A binder for this site on cytochrome c class I has to satisfy mixed chemistry: methionine, leucine, valine and proline side chains lie beside polar amides and a lysine. Covering nonpolar groups is generally favorable, while covering polar ones costs them their hydrogen bonds to water.

Target sequence: MTLVRPALMGLFAAACLTTGAAQAADGLTVYNQNCAMCHVPGLANAPKFGDKEAWTPRVKTGRDALLQAAIKGKGAMPPKGGNPKLSDDEIGAALDHMLVAVK

Starting minibinder sequence: SAELERQLRESYEAGLESIRQRFQGDEERIRRVFREFREVYEELLREFRRRARGLSREEAERILAEIQFELARRNRELLERNN

This is the structural model for those sequences.
Amino acid sequence: MTLVRPALMGLFAAACLTTGAAQAADGLTVYNQNCAMCHVPGLANAPKFGDKEAWTPRVKTGRDALLQAAIKGKGAMPPKGGNPKLSDDEIGAALDHMLVAVK
Amino acid sequence: SAELERQLRESYEAGLESIRQRFQGDEERIRRVFREFREVYEELLREFRRRARGLSREEAERILAEIQFELARRNRELLERNN
Repeated sequence: MTLVRPALMGLFAAACLTTGAAQAADGLTVYNQNCAMCHVPGLANAPKFGDKEAWTPRVKTGRDALLQAAIKGKGAMPPKGGNPKLSDDEIGAALDHMLVAVK
Repeated sequence: SAELERQLRESYEAGLESIRQRFQGDEERIRRVFREFREVYEELLREFRRRARGLSREEAERILAEIQFELARRNRELLERNN
């Protein structure tokens, strides 16, 4: 007995299209403007950009855990690197920029 | 604490790069904002030196963290104000 009503499926696409396409985040730009001032020098034990040894144990926790830590803050790192205007996608792009440097 | 001052200078240099990328193509604005940010850095370096004098490494590191967060906050304000 199939109860799928295809007429109600038109709602889910419209809201996503208007907000997502303009947010293509440049991870390098977001990183330089929001993260580099702490992650270049290693402020308060922040893992330094490009330091594979410092990043290894953090990478093992998984990208999702790292993303949540950046969004919510962790230890001395403020939520969203101190910029509450950053979207989750922008934070994810900056995180990916840092993770690529230690691959 | 020459190492701690080097860390503050590295934060400053990262902030300069942020300014250059934000206003790429507008050399007059870059030069103006560089001058403003250099003044902020010099003020905060003097504050760090004053507050950290005679303190242990651990105490100086806590002060450095406060100063570096303020430097980052001031950098973001400059980027927004000169947008």

All structures and outcomes here are computed predictions, and none comes from an experiment. Every swap is made in the binder, and target residues are always identified as such.

## Mutant 1: L71V

Leu71, on binder helix 3, rests against target Met37. What does the shorter valine do?

Prediction: The mutant comes out behind the starting design, with no reliable binding pose. Valine may lack the reach to cover the methionine.

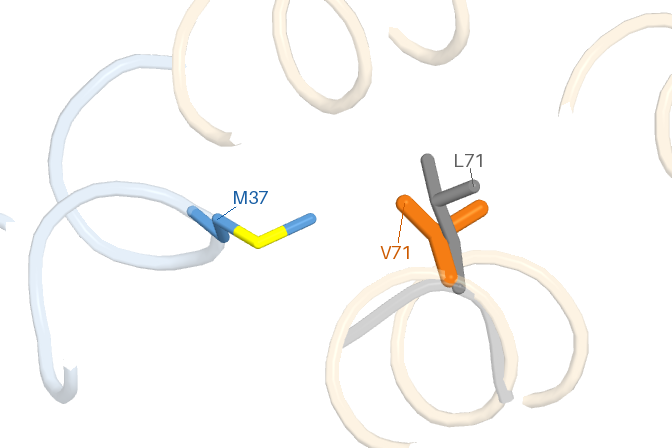
L71V is overlaid on the earlier pose near target Met37, with the old side chain gray, the new one orange and the target blue. These views use one predicted model apiece and draw its polar contacts as dashes; a bond that most other predictions lack is treated as absent in the text.

## Mutant 2: A14W

Ala14, on helix 1, nestles against target Ala36, Met37 and Val40. How does tryptophan fare there?

Prediction: The modelled interaction gets weaker, and the binder's placement becomes uncertain. The large indole probably crowds a spot that fits a methyl group.

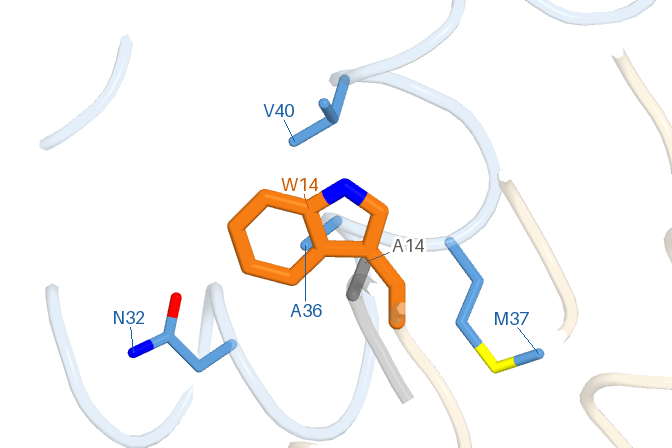
A14W is shown with target Asn32, Ala36, Met37 and Val40.

## Mutant 3: E10W

Glu10, on helix 1, grazes target Val40 and Pro41. What if tryptophan replaces it?

Prediction: This swap falls behind the starting design. No dependable pose emerges, so contacts cannot explain why.

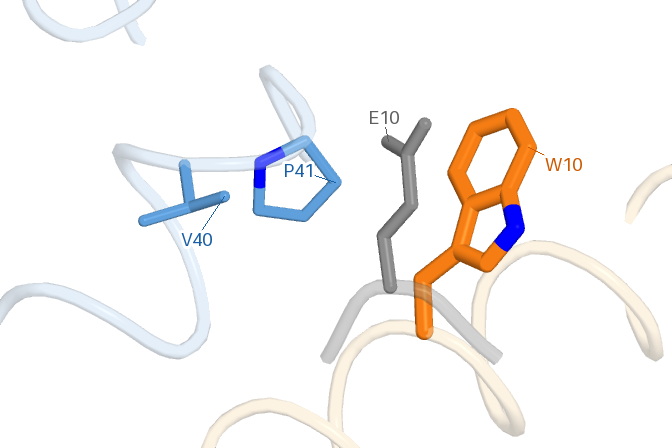
E10W is shown with target Val40 and Pro41.

## Mutant 4: A72F

Ala72, on helix 3, touches target Met37. What follows from adding a phenyl ring?

Prediction: The modelled interaction weakens, and the pose is unresolved. Aromatic rings often pair well with methionine, but there may be too little room here.

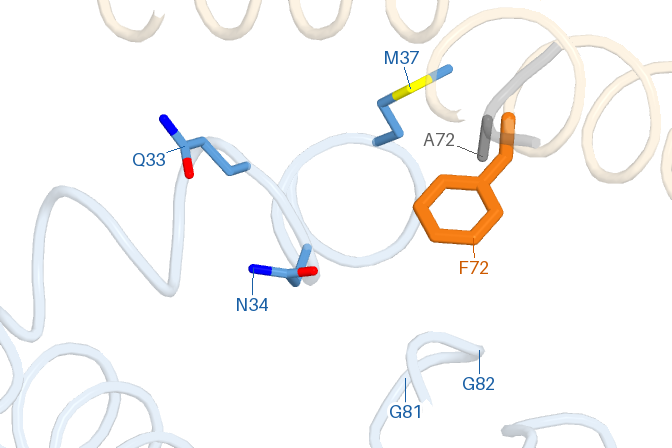
A72F is shown with target Gln33, Asn34, Met37, Gly81 and Gly82.

## Mutant 5: N75V

Asn75, on helix 3, is a polar residue lying against target Met37. How does nonpolar valine compare?

Prediction: Valine comes out behind, without a trustworthy pose. Its branching next to the backbone may suit neither the helix nor the available space.

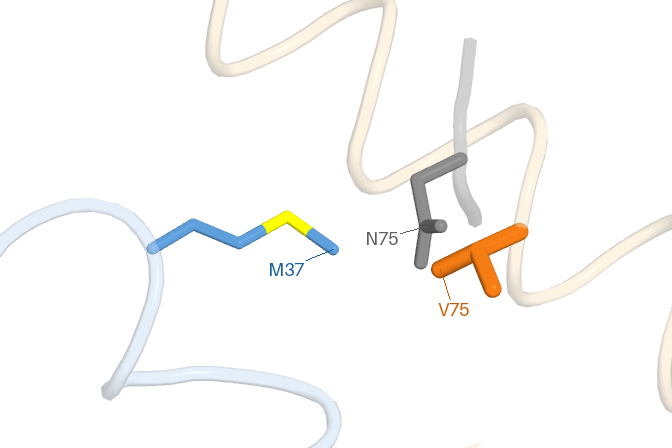
N75V is shown with target Met37.

## Mutant 6: R76M

Arg76, on helix 3, hydrogen-bonds to the backbone of target Gly82 and leans on target Asn83. What happens with methionine?

Prediction: The modelled interaction gets weaker, so the starting design remains the best design so far. The pose is uncertain, but losing arginine's charged, hydrogen-bonding tip is a plausible cause.

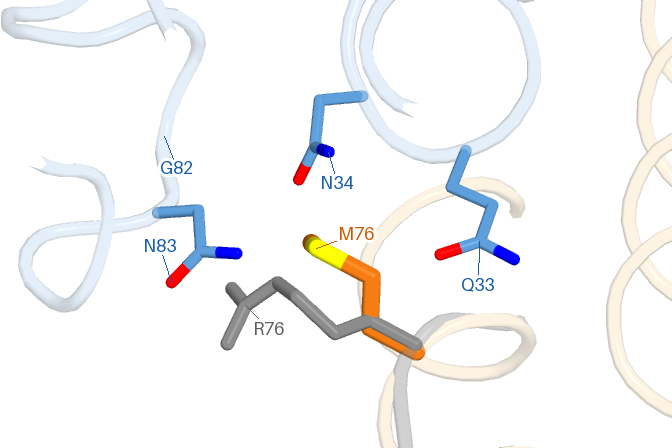
R76M is overlaid on the earlier pose near target Gln33, Asn34, Gly82 and Asn83.

## Mutant 7: Q68V

Gln68, on helix 3, lies against target Leu43. What does valine change?

Prediction: The mutant comes out far ahead, and Q68V is carried forward. Val68 keeps the contact with target Leu43, which binder Leu64 now meets and binder Phe69 leaves. Binder Gln7 also reaches target Pro41. A compact hydrocarbon probably suits leucine better than an amide does, and may let neighboring residues settle closer.

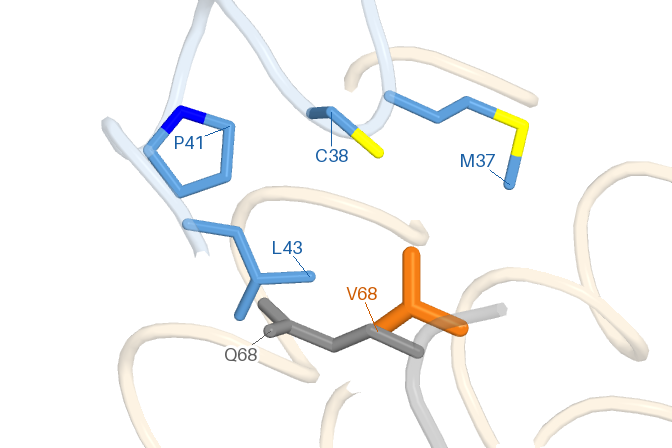
Q68V is shown with target Met37, Cys38, Pro41 and Leu43.

## Mutant 8: R76H

With Val68 in place, binder Arg76 still engages target Gly82 and Asn83. How does histidine perform?

Prediction: It lands behind the best design so far. His76 only brushes target Asn34 and Asn83, although binder Arg22 gains a hydrogen bond to target Gln33. Histidine seems too short to engage the loop as arginine does.

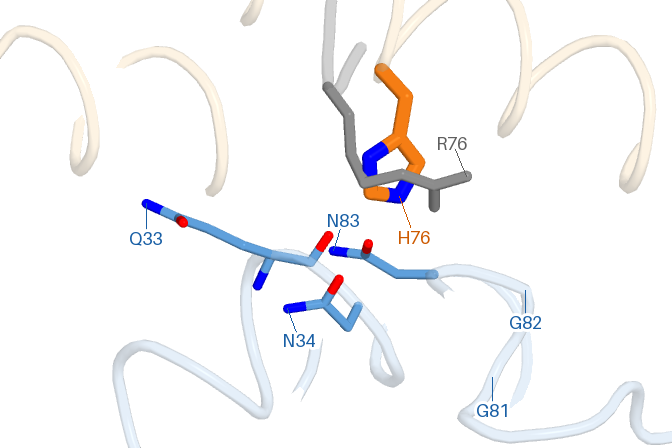
R76H is shown with target Gln33, Asn34, Gly81, Gly82 and Asn83.

## Mutant 9: L64K

Leu64, on helix 3, now sits against target Leu43. What is the effect of lysine?

Prediction: The modelled interaction gets much weaker. Lys64 hardly meets target Leu43, though binder Phe69 regains that contact. The likely cost is trading a leucine pairing for a charge beside a nonpolar surface.

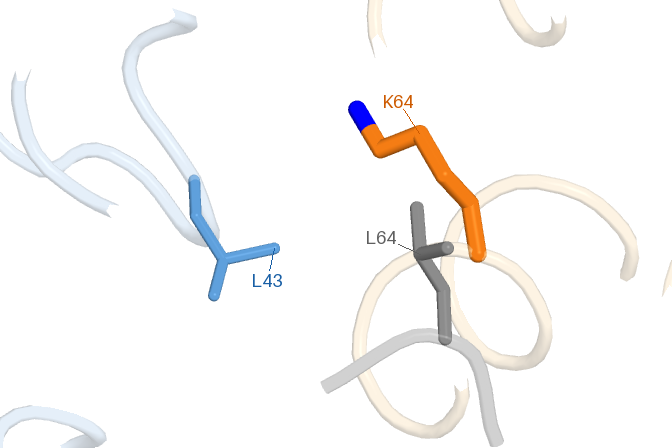
L64K is shown with target Leu43.

## Mutant 10: S11I

Ser11, on helix 1, hydrogen-bonds to the backbone of target Met37. How does isoleucine fare?

Prediction: The mutant drops far behind and cannot be placed reliably. Isoleucine removes the hydroxyl and adds bulk close to the target backbone, and either could be responsible.

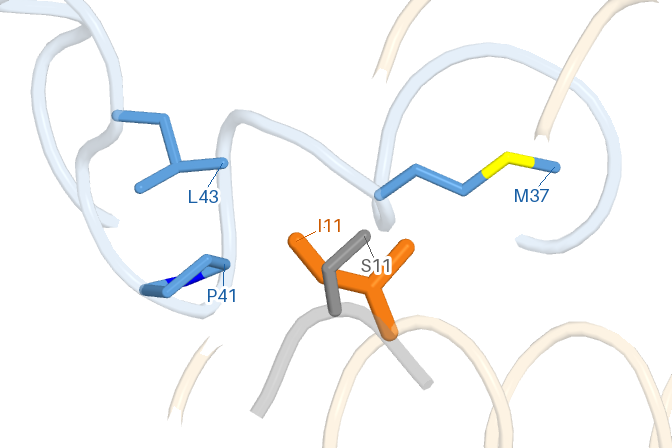
S11I is shown with target Met37, Pro41 and Leu43.

## Mutant 11: R76Y

Binder Arg76 reaches the target loop at Gly82 and Asn83. What if tyrosine takes its place?

Prediction: A much weaker modelled interaction results. Tyr76 lies against target Asn83 but makes no hydrogen bond to target Gly82. A rigid, neutral ring apparently cannot stand in for a flexible, charged chain.

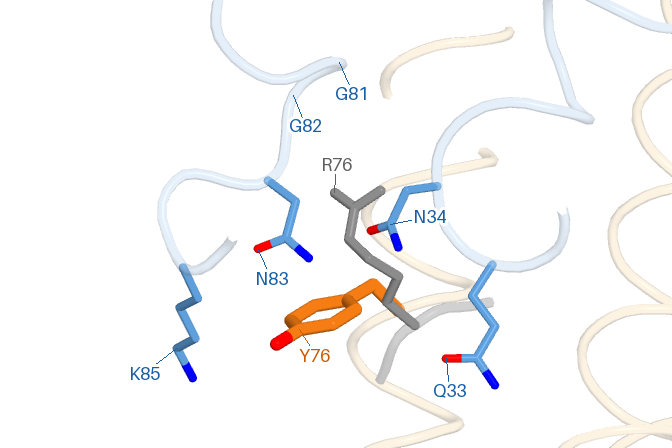
R76Y is shown with target Gln33, Asn34, Gly81, Gly82, Asn83 and Lys85.

## Mutant 12: A14Y

Binder Ala14 contacts target Ala36, Met37 and Val40. What does tyrosine do here?

Prediction: It comes out far behind. Tyr14 hydrogen-bonds to target Asn32 and still touches target Ala36 and Val40, but loses target Met37. As with tryptophan, bulk probably prevents a close fit.

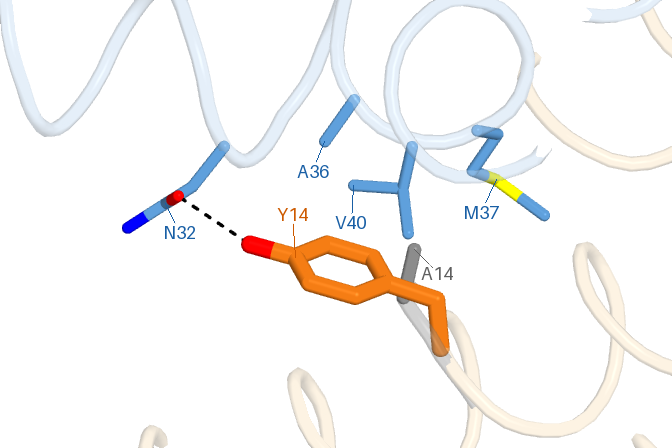
A14Y is shown with target Asn32, Ala36, Met37 and Val40.

## Mutant 13: S18A

In the best design so far, Ser18 on helix 1 only skims target Asn32 and Gln33. What does removing its hydroxyl do?

Prediction: The modelled interaction gets stronger, and S18A is kept alongside Q68V. Ala18 settles against both target residues, and binder Val68 gains contact with target Met37. Alanine favors helices and has no hydroxyl to strip of water, which may allow a closer approach.

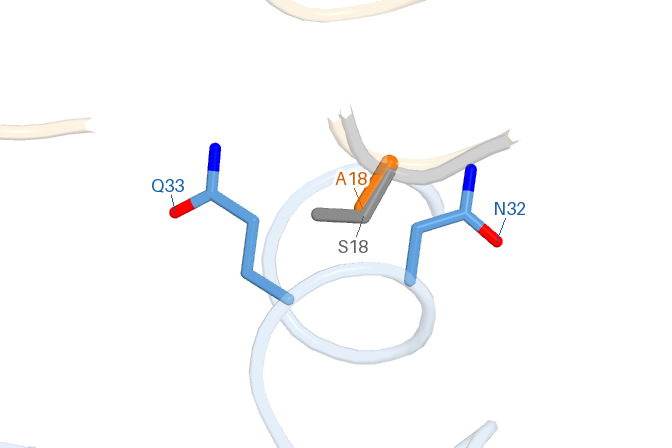
S18A is shown with target Asn32 and Gln33.

## Mutant 14: A18Q

Binder Ala18 now rests on target Asn32 and Gln33. How does glutamine, another amide, compare?

Prediction: This mutant falls far behind. Gln18 keeps both contacts, but binder Ala14 loses target Met37, and binder Gln21 loses its hydrogen bond and packing with target Thr29. The longer side chain likely pushes helix 1 outward.

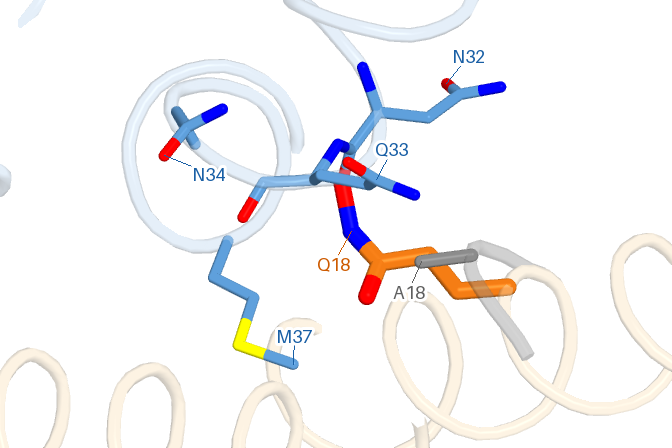
A18Q is shown with target Asn32, Gln33, Asn34 and Met37.

## Mutant 15: R76V

Binder Arg76 retains its contacts with target Gly82 and Asn83. What happens with valine?

Prediction: The modelled interaction weakens greatly. Val76 merely grazes target Gln33, Asn34 and Asn83. Binder Gln7 gains target Leu43, but packing is lost between binder Ser11 and target Met37, and between binder Ala18 and target Asn32. Valine probably cannot span the gap to the loop.

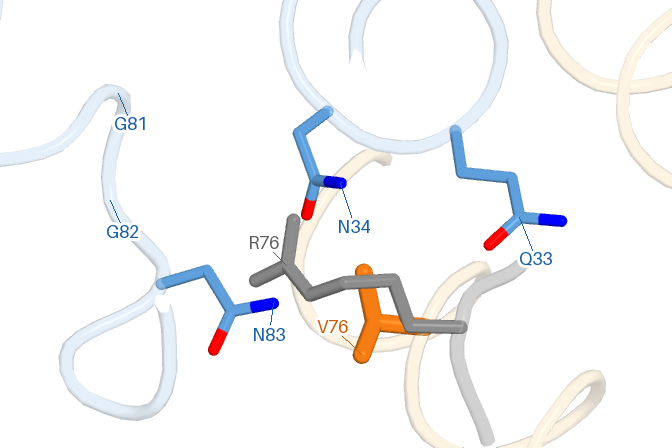
R76V is shown with target Gln33, Asn34, Gly81, Gly82 and Asn83.

## Mutant 16: R76N

Binder Arg76 donates a hydrogen bond to target Gly82 and touches target Asn83. How does asparagine, also a donor, fare?

Prediction: Asparagine comes out far behind, scarcely reaching target Gln33, Asn34 and Asn83. Binder Gln21 loses target Thr29, and binder Leu71 loses target Met37. Polarity without arginine's length and charge seems insufficient.

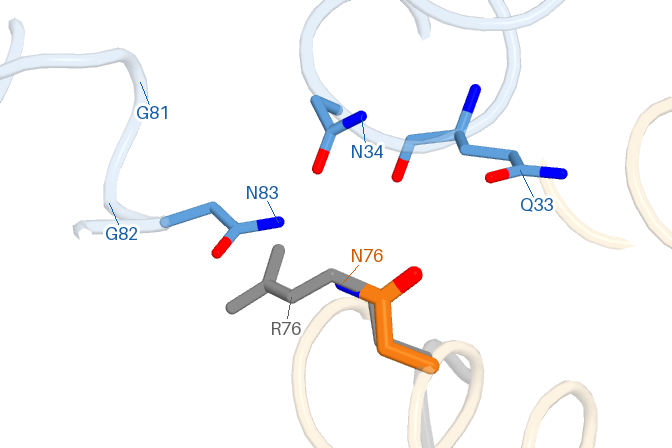
R76N is shown with target Gln33, Asn34, Gly81, Gly82 and Asn83.

## Mutant 17: A65V

Ala65, on helix 3, makes only glancing contact with target Leu43. What does valine do?

Prediction: The mutant comes out ahead, and A65V is kept. Val65 presses against target Leu43, while hydrogen bonds from binder Gln21 to target Asn32 and from binder Arg76 to target Gly82 disappear. Added nonpolar packing appears to outweigh those losses, which also suggests that arginine's value goes beyond that bond.

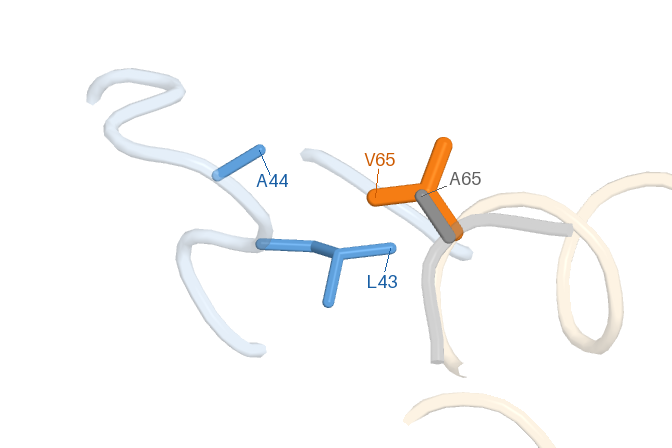
A65V is shown with target Leu43 and Ala44.

## Mutant 18: F37H

Binder Phe37, on helix 2, lies just within reach of target Met37. What changes with histidine?

Prediction: The modelled interaction stays about the same, and the swap is not kept. Binder His37 is equally marginal to the interface, which probably explains the tolerance.

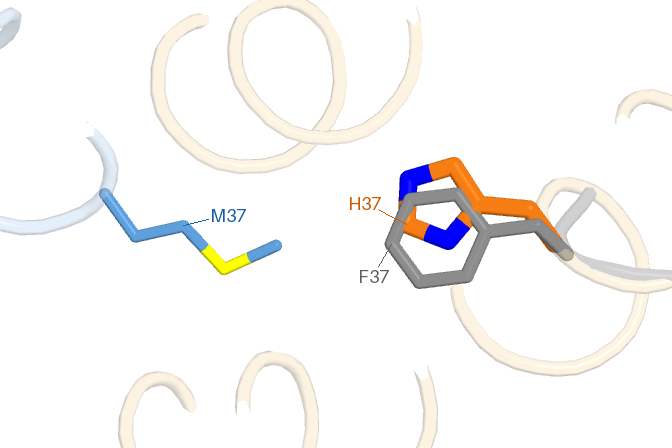
F37H is shown with target Met37.

## What the predictions favor

The best design overall carries Q68V, S18A and A65V. It comes out far ahead of the start in the prediction, with a confidently modelled interface.

Final sequence: SAELERQLRESYEAGLEAIRQRFQGDEERIRRVFREFREVYEELLREFRRRARGLSREEAERILVEIVFELARRNRELLERNN

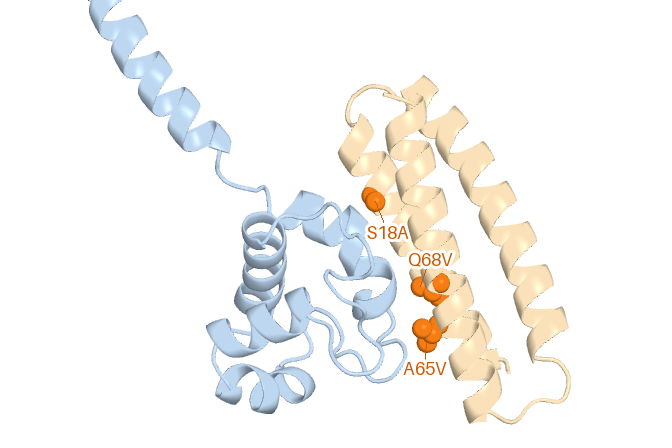
The final complex shows the target in pale blue and the binder in pale orange, with side chains that differ from the start as orange spheres.

The predictions favor a binder that covers target Met37 and Leu43 with modestly sized side chains. Binder Leu64, Val65 and Val68 give target Leu43 nonpolar partners, while binder Ala14, Val68, Leu71 and Asn75 surround target Met37. Nearby, binder Phe69 covers target Cys38 and Pro78.

Helix 1 does best with small residues facing the target: serine at 11 for its hydrogen bond to the target backbone, and alanine at 14 and 18. At binder position 76, long, charged arginine beats every replacement tried. Binder Gln7, Gln21 and Glu80 add polar links to target Pro41, Thr29 and Lys85 respectively, though no swap tests them.

The predictions disfavor added bulk at binder positions 10, 11, 14, 18 and 72, lysine at 64, and valine at 71 or 75. Extra nonpolar surface appears to help where it fits the space available, as it does around target Leu43.